A phenylalanine flanked by tyrosines gave this site its character, offering an aromatic surface beside an open strand edge. It belonged to our target, the 8 kDa light chain of flagellar outer arm dynein from Chlamydomonas reinhardtii.

The target sequence was: MASGSSKAVIKNADMSEEMQADAVDCATQALEKYNIEKDIAAYIKKEFDRKHNPTWHCIVGRNFGSYVTHETKHFIYFYLGQVAILLFKSG

The 65-residue minibinder began as: EIYEFENFYIYVDDDVAKVVLYDGTVLKEVKNPDGVVIAKGKDSVTLIVKDKNGKDYTYKQPLPQ

In silico complex, binder last:
């Protein structure tokens, strides 16, 4: 049975190591379920709101520009395969 | 496009992303940006850039507290 997953590369994080691992796991699950970037982002945001309290925001794409403000210890930007994932809490 | 902070700004266009003090000193410059993320935290602003060759750059600039 194939068990491969996309390789995670964390580019920048202000986040506990435990929560970083959870972000990668959550994103892995999202990519298994959804093909459309906005659906992937919505899944991740909803799971983090539930697990780690609101309010999280998530952007998924190959290339994007963004300007965000985040709470201390609640920011991660990482790649999972060819997909960039920005996940952060604000408000 | 210009992103202003208390003691510096970040300038981004198709050719360059840079962090500049208001006296004109360039603290960081990345040519040919392809993806730019600006993340404002409590104590600092982080500029994360992927250039058109796929190389990643991260630069953190403190904010006054």
């Amino acid at each position: 049975m194939a068990s491969g997953s996309s390789k995670a590369v964390i580019k920048n994080a202000d986040m506990s190591e435990e929560m970083q691992a959870d972000a990668v796991d959550c994103a892995t699950q999202a990519l298994e379920k959804y093909n459309i970037e906005k659906d992937i982002a919505a899944y991740i945001k909803k799971e983090f709101d539930r697990k780690h309290n609101p309010t999280w925001h998530c952007i998924v794409g190959r290339n994007f520009g963004s300007y965000v403000t985040h709470e201390t210890k609640h920011f991660i930007y990482f790649y999972l395969g060819q997909v960039a994932i920005l996940l952060f809490k604000s408000g | 496009e210009i992103y202003e902070f208390e003691n510096f700004y970040i300038y981004v266009d198709d050719d360059v992303a840079k962090v500049v003090l208001y006296d004109g000193t360039v603290l960081k410059e990345v040519k040919n940006p392809d993806g730019v993320v600006i993340a404002k935290g409590k104590d600092s602003v982080t500029l994360i850039v992927k250039d058109k060759n796929g190389k990643d750059y991260t630069y953190k600039q403190p904010l006054p507290q």

Nobody measured binding here; every structure and outcome was a computed prediction.

At the start, the binder's fifth strand lay along that edge, where Val36, Ile38 and Lys40 paired backbone to backbone with target Ser66, Val68 and His70. Between them, binder Val37 met target Tyr77, and binder Ala39 met that phenylalanine, Phe75. Each variant was made from the best design so far, the incumbent, and compared with it.

When the binder took on valine 36 to arginine and isoleucine 48 to tryptophan, its predicted engagement with the target was severely impaired. Val36 had paired with target Ser66, while Ile48, on the sixth strand, had rested against target Asn12, Phe75 and Tyr77. The variant could not be placed reliably. Crowding by larger side chains was plausible, but neither mutation could be singled out.

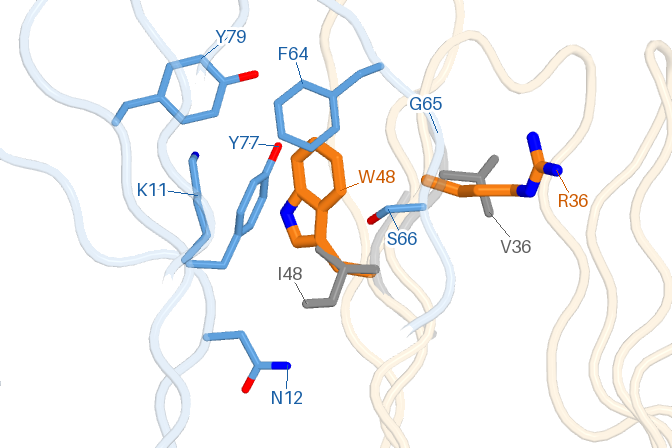
Valine 36 to arginine and isoleucine 48 to tryptophan, with old side chains gray, new ones orange, and target residues including Asn12, Ser66 and Tyr77 blue. Throughout, dashed lines are the polar contacts of just the one model drawn; the discussion ignores those that don't recur across predictions.

Think of threonine 58 to valine as a slight upgrade to predicted binding. On the seventh strand, threonine had only grazed target Lys11 and Asn12. Valine, with a methyl in place of the hydroxyl, settled against Asn12, perhaps seating the sheet more closely. Hydrogen bonds also appeared from binder Lys50 to the target's Arg62 backbone and from binder Asp56 to target Tyr79. This became the incumbent.

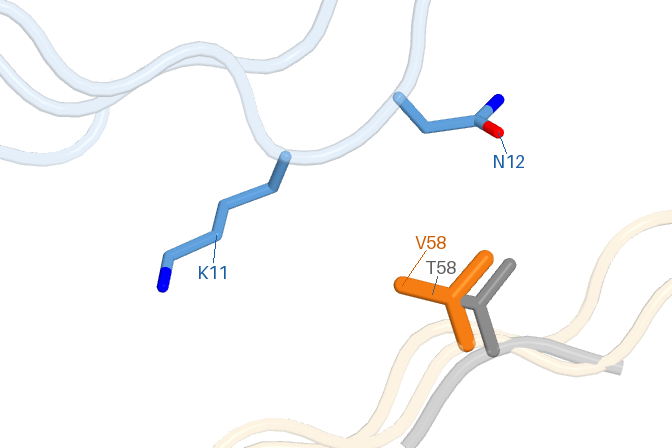
Threonine 58 to valine, with target Lys11 and Asn12.

For glutamate 29 to arginine with valine 37 to isoleucine, the model returned slightly improved binding. Position 29, on the fourth strand, had no lasting target contact in either form. Ile37 kept valine's hydrophobic contacts with target Phe64 and Tyr77 but lost Leu86, and binder Lys50 gained a hydrogen bond to target Tyr79. The credit could not be divided, and both mutations were carried forward.

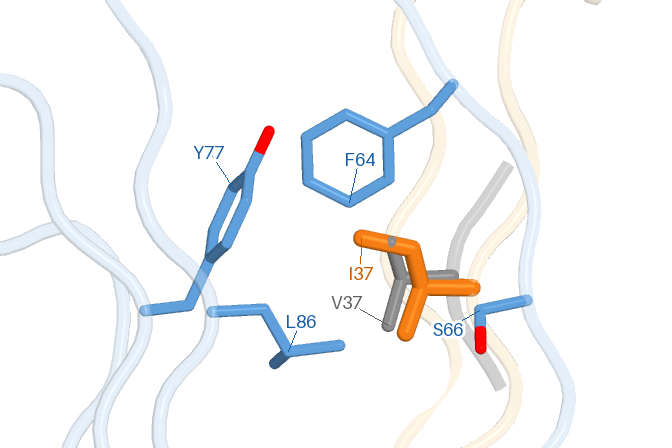
Valine 37 to isoleucine, with target Phe64, Tyr77 and Leu86.

Once the binder took on isoleucine 48 to serine, its engagement was predicted to suffer. Isoleucine had spanned target Asn12, Phe75 and Tyr77, whereas serine reached only Tyr77. A small polar side chain probably left too much of this aromatic surface uncovered, and the incumbent stood.

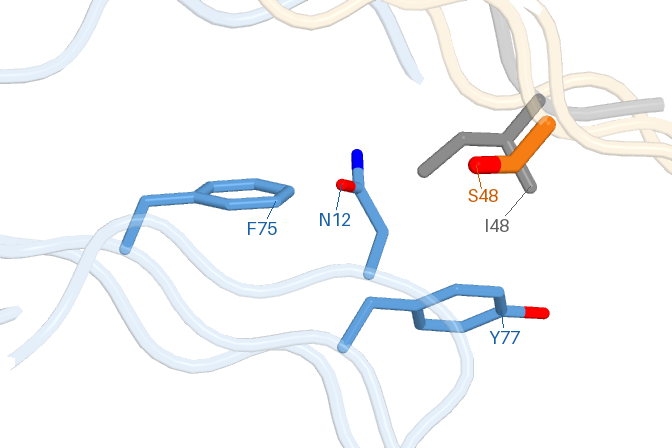
Isoleucine 48 to serine, with target Asn12, Phe75 and Tyr77.

Think of the reversal, valine 58 to threonine, as neutral for modelled binding. The snug contact with target Asn12 faded, while binder Lys40 picked up target Thr69. Valine's earlier advantage therefore looked marginal, though it stayed in the incumbent.

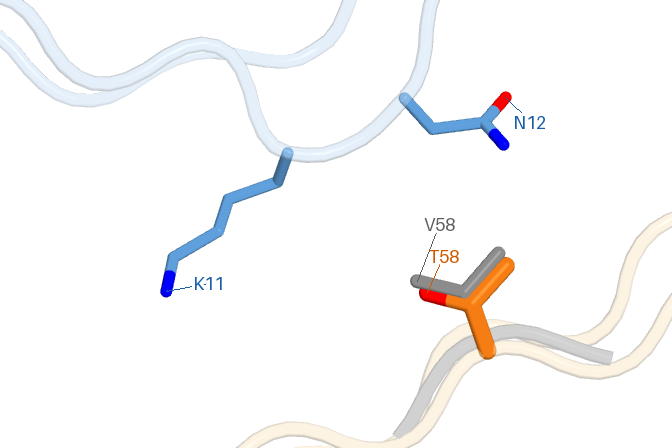
Valine 58 to threonine, with target Lys11 and Asn12.

The model's answer to lysine 40 to serine with lysine 50 to valine was greatly impaired binding. Ser40 preserved the backbone pairing with target Val68 and His70. On the sixth strand, however, Val50 lost lysine's hydrogen bonds to the target's Arg62 backbone and Tyr79, and only brushed Tyr77 and Tyr79. Lost reach and polarity at position 50 seemed the likelier cause, although the mutations were not separated.

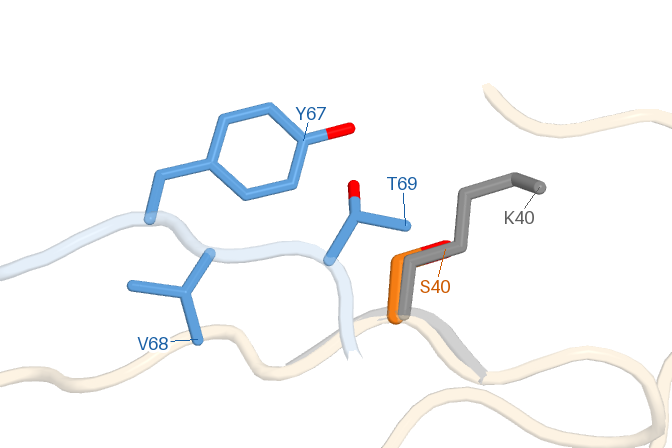
Lysine 40 to serine, with target Tyr67, Val68 and Thr69.

With aspartate 34 to tyrosine, the binder's expected engagement was preserved. At the start of the fifth strand, aspartate had hydrogen-bonded to target Asn63. Tyrosine lay against that residue and made a backbone hydrogen bond with it, as did binder Gly35. One way of holding Asn63 apparently substituted for another, and Asp34 was retained.

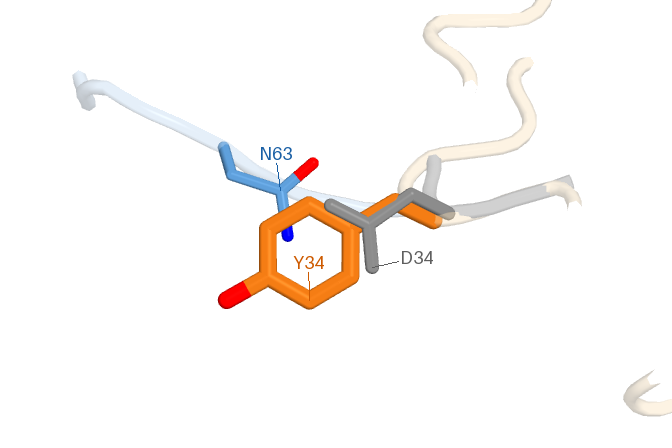
Aspartate 34 to tyrosine, with target Asn63.

You can regard lysine 40 to leucine as a neutral mutation for predicted binding. The pairing with target Val68 and His70 survived, as backbone bonds often do when a side chain changes. Leucine added contact with target Thr69, but binder Phe5 left target Tyr67 and binder Lys50 lost its bond to target Tyr79. These changes may have cancelled, and the incumbent remained.

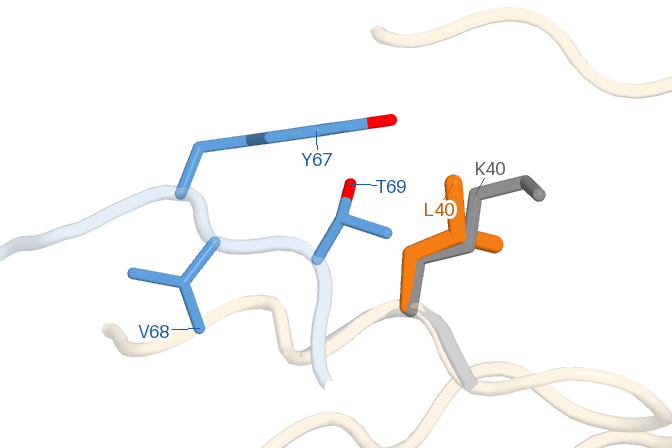
Lysine 40 to leucine, with target Tyr67, Val68 and Thr69.

For isoleucine 37 to valine, the model reported essentially unaltered binding. Valine still met target Phe64 and traded Tyr77 for Leu86. Either branched hydrophobic residue seemed to suit this spot, so the earlier gain could not confidently be assigned to isoleucine alone. Ile37 stayed.

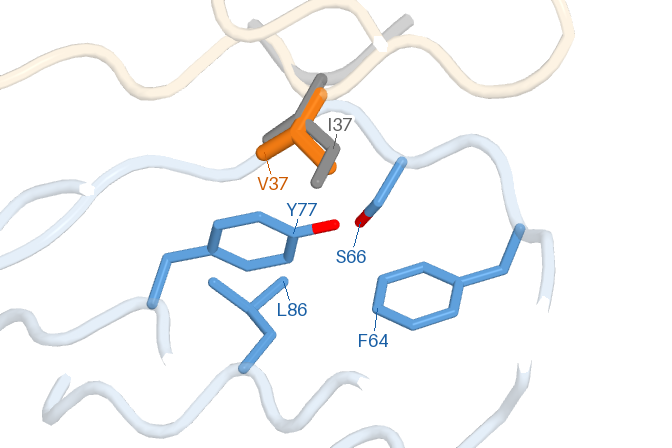
Isoleucine 37 to valine, with target Phe64, Tyr77 and Leu86.

When the binder took on lysine 40 to arginine and lysine 42 to aspartate, its computed engagement held steady. Arg40 kept the backbone pairing. In the following loop, Lys42 had hardly reached target His70 and Thr72, whereas Asp42 hydrogen-bonded to Thr72. That bond may have done little more than replace one to water, and neither mutation was kept.

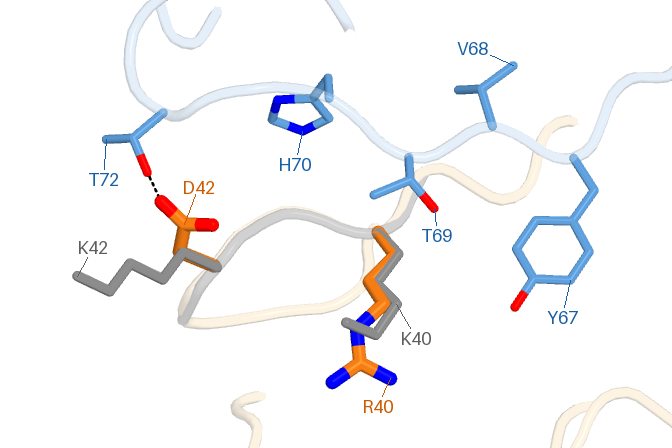
Lysine 40 to arginine and lysine 42 to aspartate, with target Val68, His70 and Thr72.

Think of isoleucine 48 to leucine with valine 58 to threonine as an even trade in predicted binding. Leu48 covered target Asn12, Phe75 and Tyr77 just as isoleucine had, while Thr58 loosened its contact with Asn12. Set beside the serine result, this suggested that position 48 needed hydrophobic bulk more than a particular branching. The incumbent was unchanged.

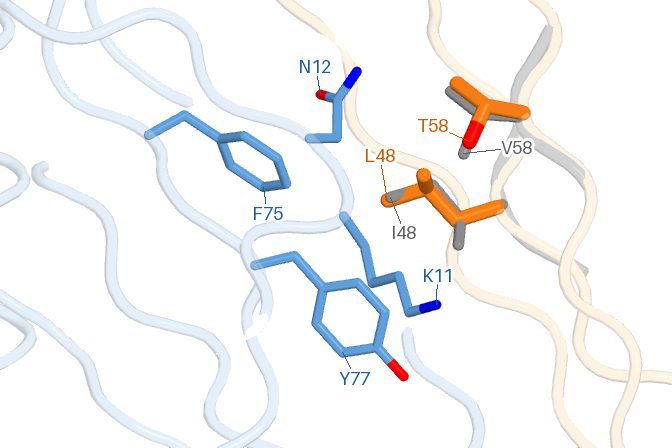
Isoleucine 48 to leucine and valine 58 to threonine, with target Asn12, Phe75 and Tyr77.

The model's output for isoleucine 38 to phenylalanine with lysine 40 to tyrosine was severely impaired binding. These positions had formed most of the backbone pairing, and Ile38 had also leaned on target Tyr67. No dependable arrangement of the complex emerged. The new rings may have disturbed the paired strand, but there were no contacts to show how.

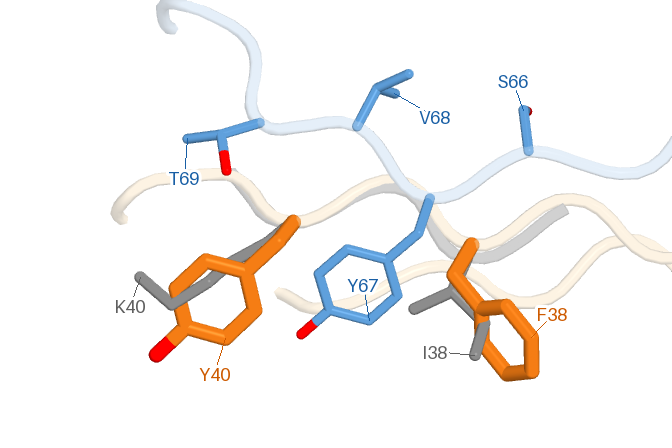
Isoleucine 38 to phenylalanine and lysine 40 to tyrosine, with target Ser66 through Thr69.

After the binder took on alanine 39 to tyrosine, its predicted engagement fell sharply. Alanine's methyl had sat against target Phe75. Tyrosine touched that ring as well as target Asp14, Thr69 and Thr72, and hydrogen-bonded to Asp14. But the whole binder shifted: its Tyr3 and Phe5 left target Tyr67, and its Asp34 lost the bond to target Asn63. Apparently the ring fitted only by displacing the binder, so Ala39 stayed.

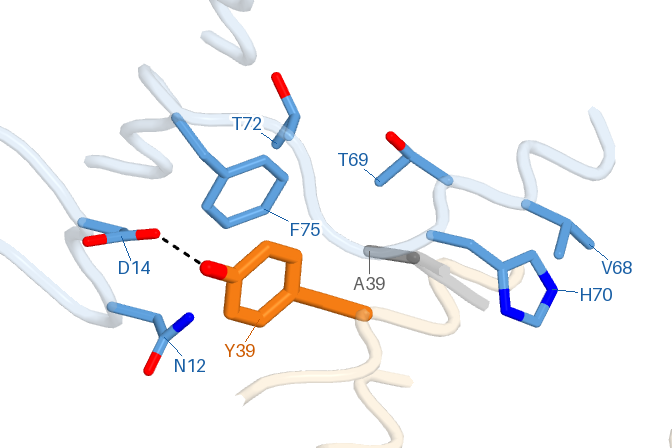
Alanine 39 to tyrosine, with target Asp14, Thr69, Thr72 and Phe75.

Consider lysine 50 to glutamate a neutral mutation for modelled binding. Glutamate lost the hydrogen bond to the target's Arg62 backbone but kept one to Tyr79. Since the charge could be reversed, a long polar side chain probably mattered more here than a positive one. The incumbent kept its lysine.

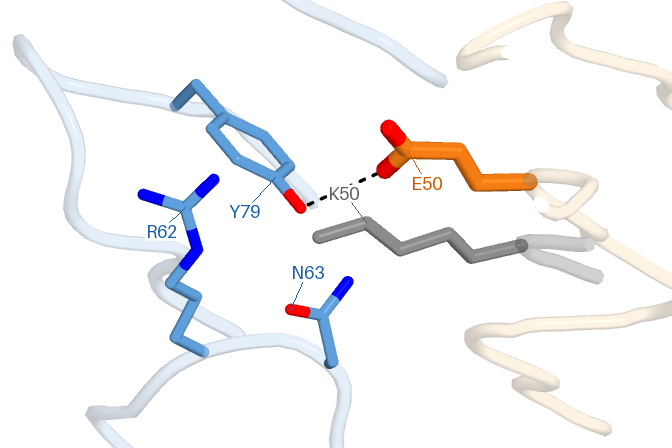
Lysine 50 to glutamate, with target Arg62, Asn63 and Tyr79.

For glycine 41 to serine, the model returned improved binding. At the end of the fifth strand, glycine had scarcely met target His70. Serine rested against it, although binder Tyr3 lost contact with target Tyr67. A small side chain may have filled a gap, and replacing flexible glycine may also have steadied the strand. This variant became the incumbent.

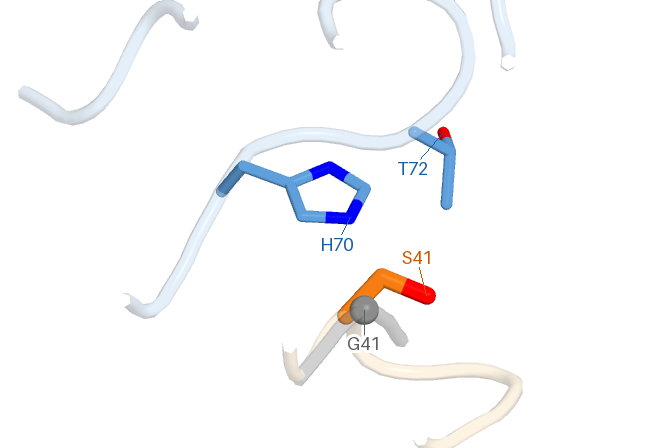
Glycine 41 to serine, with target His70 and Thr72.

When the binder took on lysine 50 to arginine, its predicted engagement was preserved. Arginine maintained the hydrogen bonds to the target's Arg62 backbone and Tyr79 and also lay against Tyr79, while binder Ile37 lost target Phe64. Another long polar residue seemed to serve equally well, and Lys50 remained.

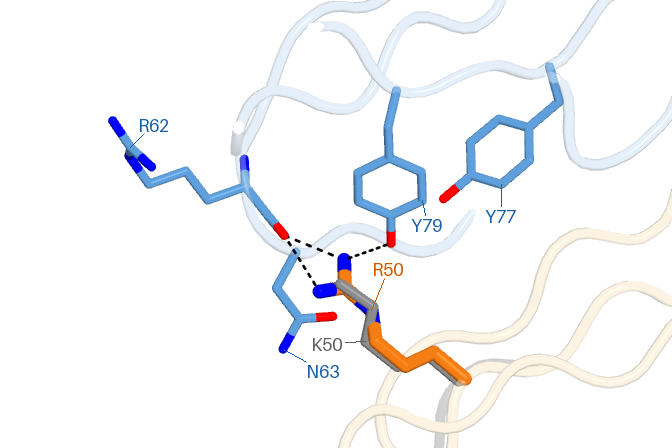
Lysine 50 to arginine, with target Arg62, Tyr77 and Tyr79.

Think of serine 41 to tyrosine with aspartate 56 to tyrosine as a large downgrade to predicted binding. Ser41 had touched target His70, and Asp56, on the seventh strand, had formed a salt bridge with target Lys11. The model found no convincing placement for this variant. Crowding at position 41, the lost charge at 56, or both could have been responsible.

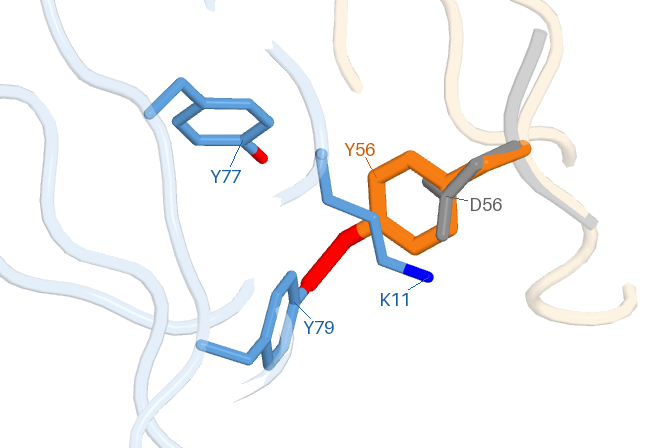
Aspartate 56 to tyrosine, with target Lys11, Tyr77 and Tyr79.

Given valine 36 to glutamine with isoleucine 37 to serine, the model reported greatly impaired binding. Gln36 still paired with target Ser66. Ser37 gave up target Phe64 and Tyr77 and hydrogen-bonded to Ser66 instead, while binder Ile48 lost target Phe75 and binder Asp56 lost its salt bridge. New polar bonds apparently could not replace hydrophobic contact, though neither mutation was tested alone.

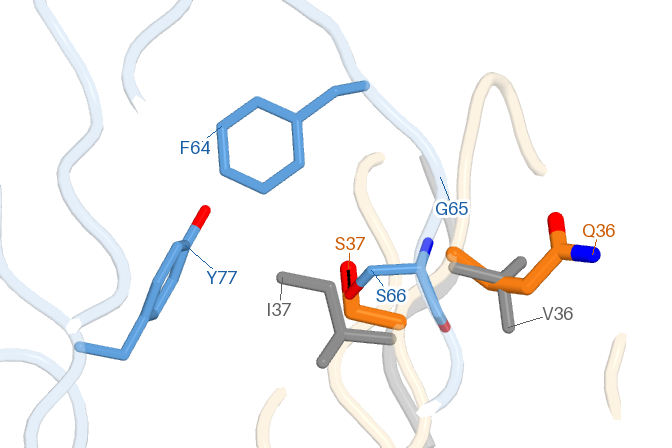
Valine 36 to glutamine and isoleucine 37 to serine, with target Phe64, Ser66 and Tyr77.

The best design overall thus carried glutamate 29 to arginine, valine 37 to isoleucine, glycine 41 to serine and threonine 58 to valine. It was predicted to be far better than the starting design, with moderate confidence in its interface.

Its sequence was: EIYEFENFYIYVDDDVAKVVLYDGTVLKRVKNPDGVIIAKSKDSVTLIVKDKNGKDYVYKQPLPQ

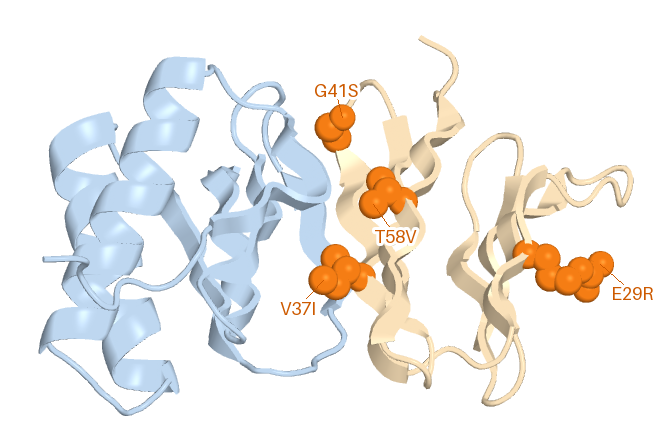
The whole final complex, with the target pale blue, the binder pale orange, and side chains that differ from the start as orange spheres.

So what did this target want? The predictions favored a strand that paired through binder positions 36, 38 and 40 with target Ser66, Val68 and His70, with some freedom of side chain at 40. Against target Phe64, Phe75 and Tyr77, they favored hydrophobic binder residues of fitting size: valine or isoleucine at 37, alanine at 39, and isoleucine or leucine at 48.

Around that core, they favored serine at binder position 41 against target His70, a long polar residue at 50 reaching target Tyr79 and, marginally, valine at 58 beside target Asn12. The best design also retained Asp56 opposite target Lys11.

The clearest things to avoid were a large ring at binder position 39 and a small polar residue at 48. Paired mutations cast less specific suspicion on serine at 37, valine at 50, long polar residues at 36, and aromatics at 38, 40, 41, 48 and 56. Overall, the predictions favored modest additions that left the strand seated and the target's aromatic surface covered.